Designing a minibinder against a Bacillota nucleotidyltransferase domain protein

The target is a nucleotidyltransferase domain-containing protein from Bacillota.

Target sequence: MNEKTALLDALRDGIVRLCAPCRIYVFNQKSSPSGEVTAVKLCVIVPGGDPRETESRLYVQLESDLPFDLLVYTQEEWDRLLQTRLSFARHIRETGRLLYAAD

Starting binder sequence: SRRRRRRRRPLRRLLRAARRISRRFRRRAARRGGRASPADRERRRHLLRAVYKPVEEVTASDSSPEARALKAEIREAMGSDYERIKRANQ

Computed backbone of the complex, before any changes:
């Protein structure tokens, strides 16, 4: 286990358990001078459902010491946004890091 | 039920959630010169509403001094959104 990413790995696993996402991207990460992850912004793509309900469930039920921010999209919303010029989804896909994929 | 043991959930988990949400949006506002966007205010309130409901449920059946103290800390962490959410749920 990489101790520098241990908190992020645990956060990933918690998200997977709570909402069974298709993918998770990291689109912003802060690290300490020693390389430890100290904050993240994540984009969570889920198969369906109400993304506002999923966001609420994650914020309330995740137990993590790592400061985080979440964007939640359904797969359908994500695919539509990827076709939109200058969308933040395209920015995330082009510059972000894939943290988890169900496939 | 068998899905979950019958235990009173510690109000401490809800306090941590309220603090996480509030700190997140305070940091976002600071990056915008201290001003929260209308979308961020609505998103913050939506998330804090999800904390508010279980706090009221737990404290309706637990009036101990410890529960009252934790509810007070949660109210403080929610700031002005607490009163707005409370009024909206009347």

All structures and binding changes described here are computed predictions, not laboratory measurements.

The first step is Arg24His, in the binder's first helix, where the arginine forms a salt bridge with Asp69 on a target strand. With histidine in place, predicted binding falls. The variant has no reliable pose, so its contacts are unknown, but a stiff ring may fit poorly here. The starting design remains the baseline.

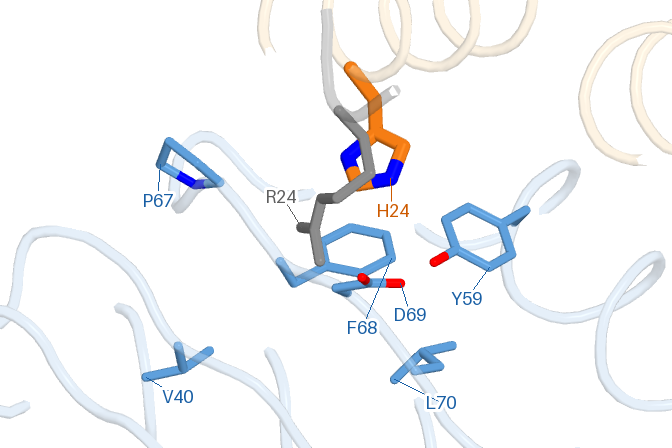
Arg24His near target Tyr59 and Asp69, with the old side chain gray, the new one orange and target residues blue. The close-ups each come from a single predicted structure, whose polar contacts are dashed; only those that persist from model to model count as bonds in the text.

His46Arg alters the binder's second helix, where the histidine hydrogen-bonds to Arg52 and Ser56 on a target helix. The variant's predicted affinity rises far above the baseline. Arginine still lies against target Arg52 and adds a salt bridge to Glu55. That pairing apparently outweighs both the neighboring like charge and the loss of binder Glu42's salt bridge to target Arg52. His46Arg is carried forward.

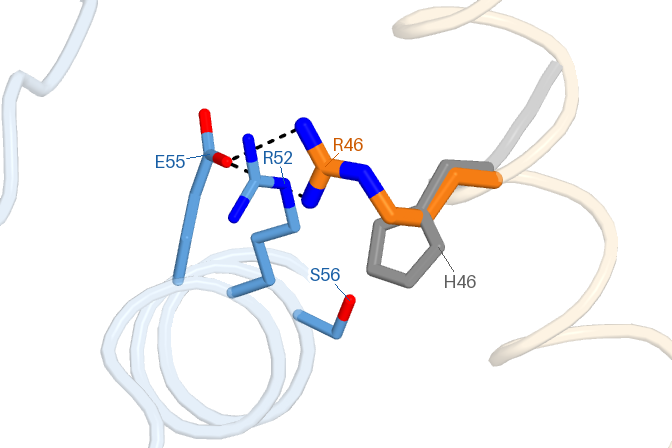
His46Arg beside target Arg52, Glu55 and Ser56.

Consider Arg46Met, which replaces that new partner of target Arg52 and Glu55. It is predicted to worsen binding greatly, and no dependable pose emerges. Methionine is long but cannot form a salt bridge, suggesting that length alone is insufficient. Arg46 stays.

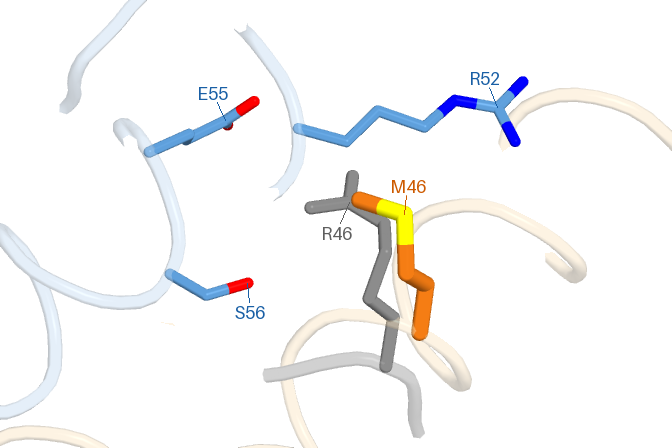
Arg46Met beside target Arg52, Glu55 and Ser56.

Arg13Tyr changes a first-helix residue that touches Gln61 and pairs with Glu63 in a target loop. With tyrosine there, modelled binding falls. The ring rests on target Glu63 and Ser64, and binder Arg16 gains a salt bridge to target Asp65. These probably do not repay the lost charge pair, and Arg13 is kept.

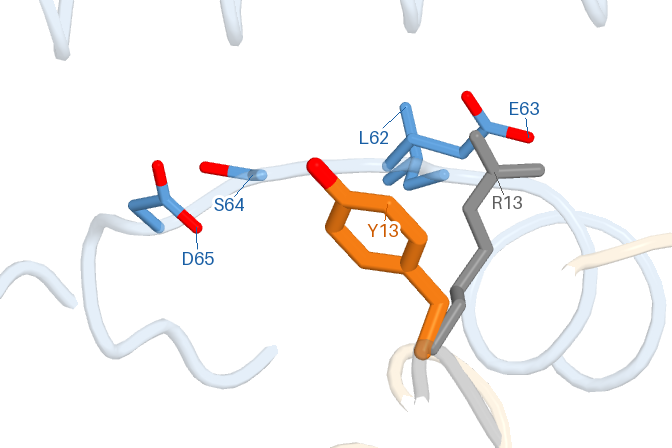
Arg13Tyr near target Glu63, Ser64 and Asp65, with the old binder laid onto the new pose.

Ala88Leu lies in the binder's fourth helix, where alanine has no lasting contact with the target. Predicted affinity sinks below the baseline. Leucine makes no lasting contact either, although binder Arg24 now sits near the like charge of target Lys41. The contacts do not clearly explain this distant effect. Ala88 stays.

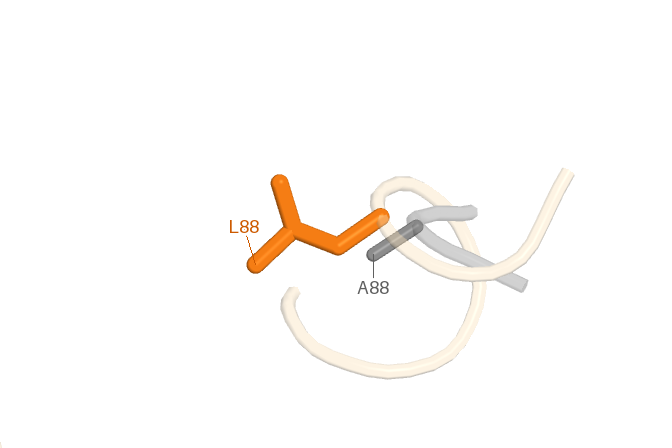
Ala88Leu, with no target residue close enough to be drawn.

Now take Arg46Gln, again replacing the arginine that lies against target Arg52 and pairs with Glu55. The prediction is much weaker binding. Glutamine still touches Arg52 but has no charge to offer Glu55, which points to the salt bridge as the valuable part. The baseline is unchanged.

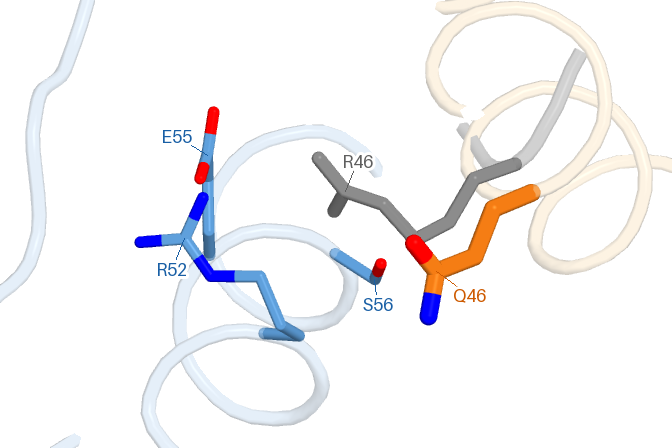
Arg46Gln beside target Arg52, Glu55 and Ser56.

Next is Arg24Gln. In the present baseline, this arginine only rests against target Asp69, without its original salt bridge. With glutamine in place, predicted binding rises. The amide touches and hydrogen-bonds to both target Tyr59 and Asp69. A slim, neutral side chain that can donate and accept hydrogen bonds seems well suited to linking the target's helix and strand. Gln24 joins the baseline.

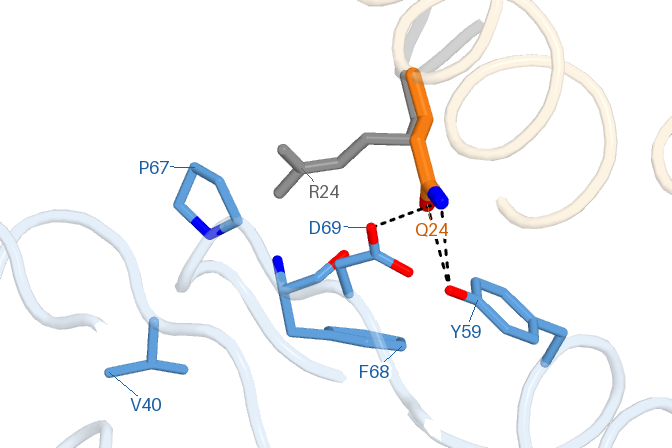
Arg24Gln near target Tyr59, Phe68 and Asp69.

Leu47Arg changes a second-helix leucine that nestles against target Glu55, Ser56 and Tyr59. Computed affinity drops far below the baseline, and the variant cannot be placed with confidence. Despite the acid nearby, this spot probably needs a compact nonpolar group, since burying a charge is costly. Leu47 stays.

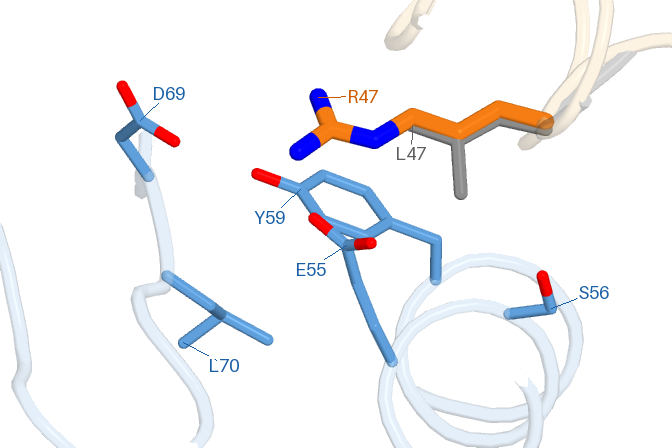
Leu47Arg near target Glu55, Ser56 and Tyr59, with the variant laid onto the earlier design's pose.

Consider Arg46Lys, which puts a different positive residue at the contact with target Arg52 and Glu55. It is expected to worsen binding sharply, and its pose is uncertain. Charge alone thus seems inadequate. Arginine's longer reach and flat guanidinium group may let it lie against Arg52 while also engaging Glu55. Arg46 is retained.

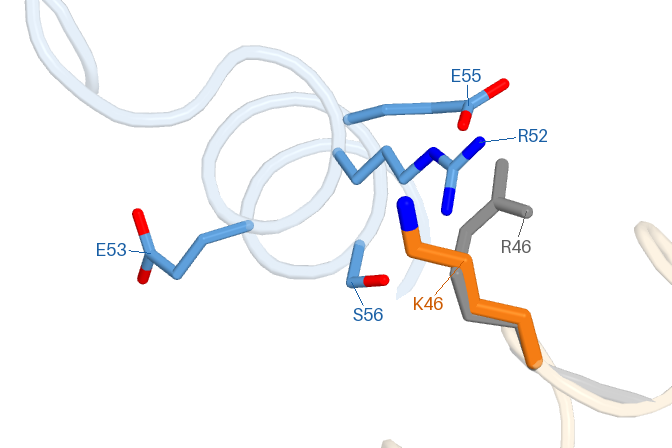
Arg46Lys near target Arg52, Glu55 and Ser56, with the variant laid onto the earlier design's pose.

Gln24Tyr replaces the amide linking target Tyr59 and Asp69. With this mutation, predicted binding falls steeply. Tyrosine touches and hydrogen-bonds to Asp69 but loses both interactions with Tyr59. As with histidine, a rigid ring seems poorly shaped for this space. Gln24 stays.

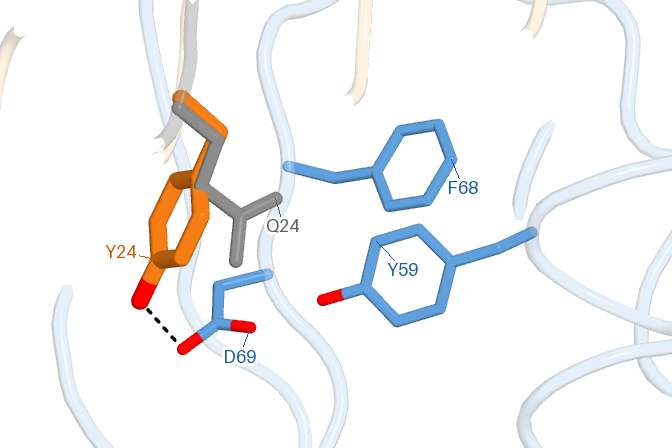
Gln24Tyr beside target Tyr59, Phe68 and Asp69.

Leu47Val shortens the side chain lying against target Glu55, Ser56 and Tyr59. The variant's modelled affinity sinks below the baseline. Valine reaches only Tyr59, while binder Gln24 loses its hydrogen bond to that residue and its contacts with target Asp69. Leucine's size probably helps seat the neighboring helix too, and it is kept.

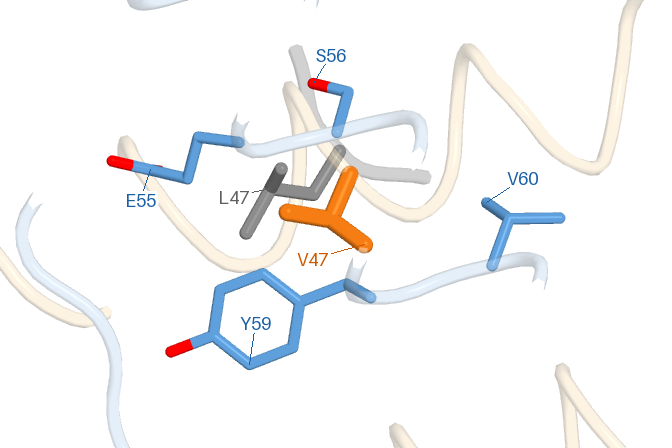
Leu47Val beside target Glu55, Ser56 and Tyr59.

Now consider Arg43Pro, in the second helix. This arginine forms salt bridges with target Glu55 and Asp69 and hydrogen-bonds to Tyr59 and the Leu70 backbone. The mutation is predicted to weaken binding greatly. Proline holds no steady contact, and a new hydrogen bond from binder Gln24 to the target's Phe68 backbone does not compensate. The lost network is the likely cause, though proline can also distort a helix. Arg43 stays.

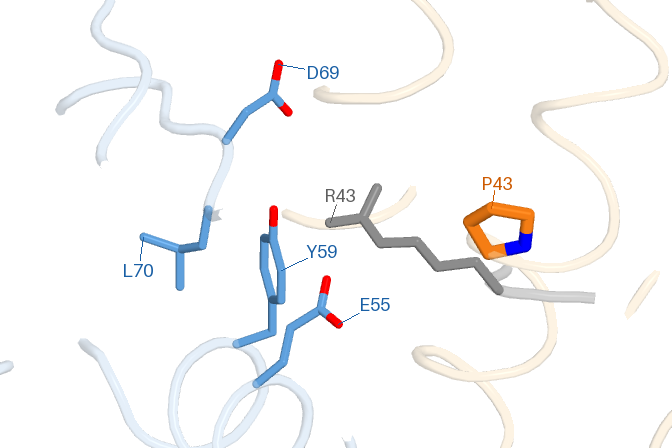
Arg43Pro near target Glu55, Tyr59, Asp69 and Leu70.

Arg43Ala replaces the same partner of target Glu55, Tyr59, Asp69 and Leu70. With alanine in place, computed binding falls a long way, and the position again loses its hold on the target. Because alanine suits helices, the missing arginine contacts appear sufficient to explain both results. The baseline stands.

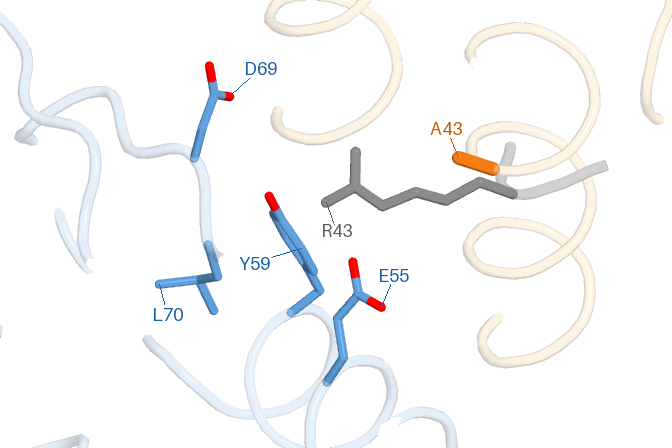
Arg43Ala near target Glu55, Tyr59, Asp69 and Leu70.

Arg46Met returns, now in a binder carrying Gln24, and again replaces the partner of target Arg52 and Glu55. Predicted affinity lands far below the baseline, with no trustworthy pose. The gain at position 24 apparently cannot make up for losing this arginine, so it stays.

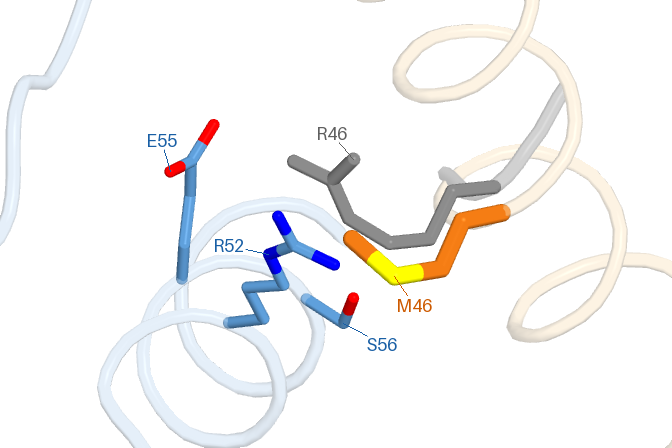
Arg46Met in the Gln24 binder, beside target Arg52, Glu55 and Ser56.

Take Ala50Leu, at a second-helix position that just grazes target Ser56 and Val60. It is expected to worsen binding considerably, and no convincing pose is found. The gap may be too narrow for leucine, which would hold the helices apart. Ala50 is kept.

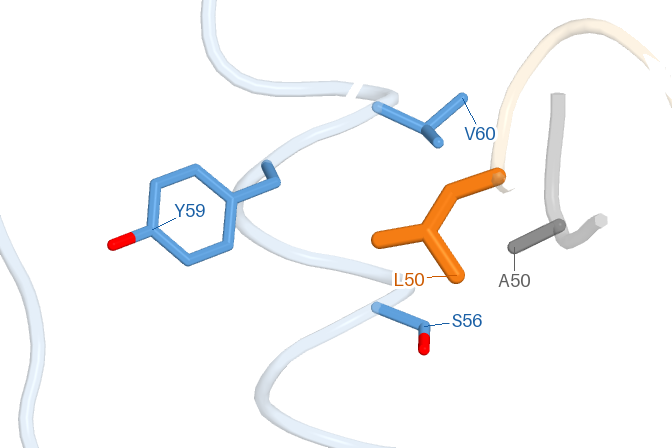
Ala50Leu facing target Ser56, Tyr59 and Val60.

Arg20Leu changes a first-helix arginine that touches target Phe68 and hydrogen-bonds to the backbone of Tyr59 and Leu62. With leucine in place, predicted binding rises. It settles against target Tyr59, Pro67 and Phe68, a largely nonpolar patch that plausibly prefers a hydrocarbon side chain. Binder Arg46 also gains a hydrogen bond to target Ser56, while binder Arg16 loses a salt bridge to target Glu63 and binder Gln24 its hydrogen bond to target Asp69. Leu20 is carried forward.

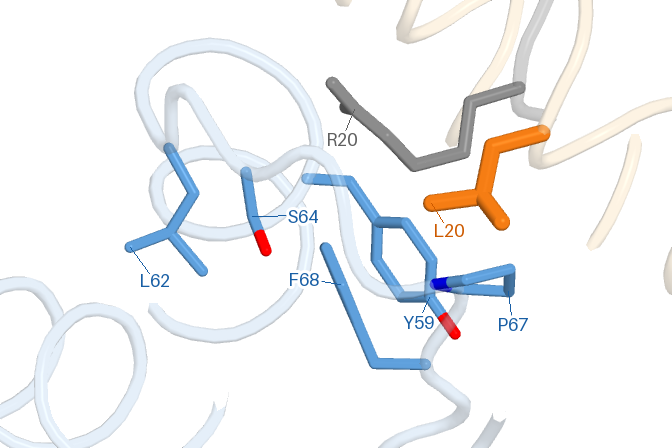
Arg20Leu beside target Tyr59, Pro67 and Phe68.

The best design overall is Arg20Leu/Arg24Gln/His46Arg. It has a confidently modelled interface and is predicted to bind far better than the starting design.

Final binder sequence: SRRRRRRRRPLRRLLRAARLISRQFRRRAARRGGRASPADRERRRRLLRAVYKPVEEVTASDSSPEARALKAEIREAMGSDYERIKRANQ

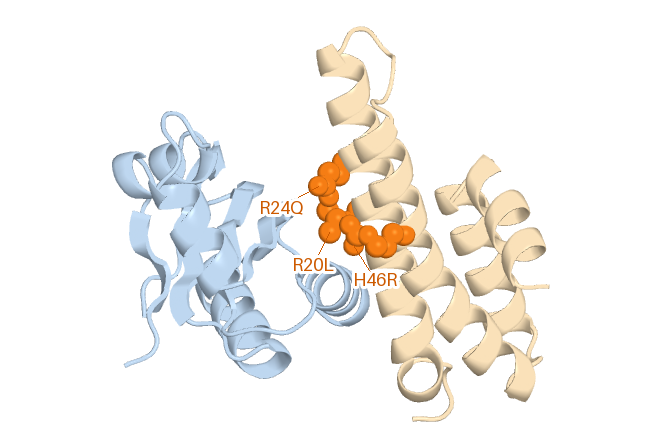
The whole final complex, with the target pale blue, the binder pale orange and the side chains that differ from the start as orange spheres.

For this target, the predictions favor a binder that surrounds Tyr59 with well-fitted side chains and meets the nearby acids with arginine. Binder position 43 favors arginine to join target Glu55 and Asp69, position 46 arginine to reach Glu55 alongside Arg52, and position 13 arginine to pair with Glu63. Around target Tyr59, the preferences are leucine at binder positions 20 and 47 and glutamine at 24, with the untested Ile21 also in contact.

The predictions argue against rings at binder position 24, a charged or shorter residue at 47, and added bulk at 50 or even the distant 88. They also disfavor every tested replacement for the arginines at 13, 43 and 46, including lysine at 46.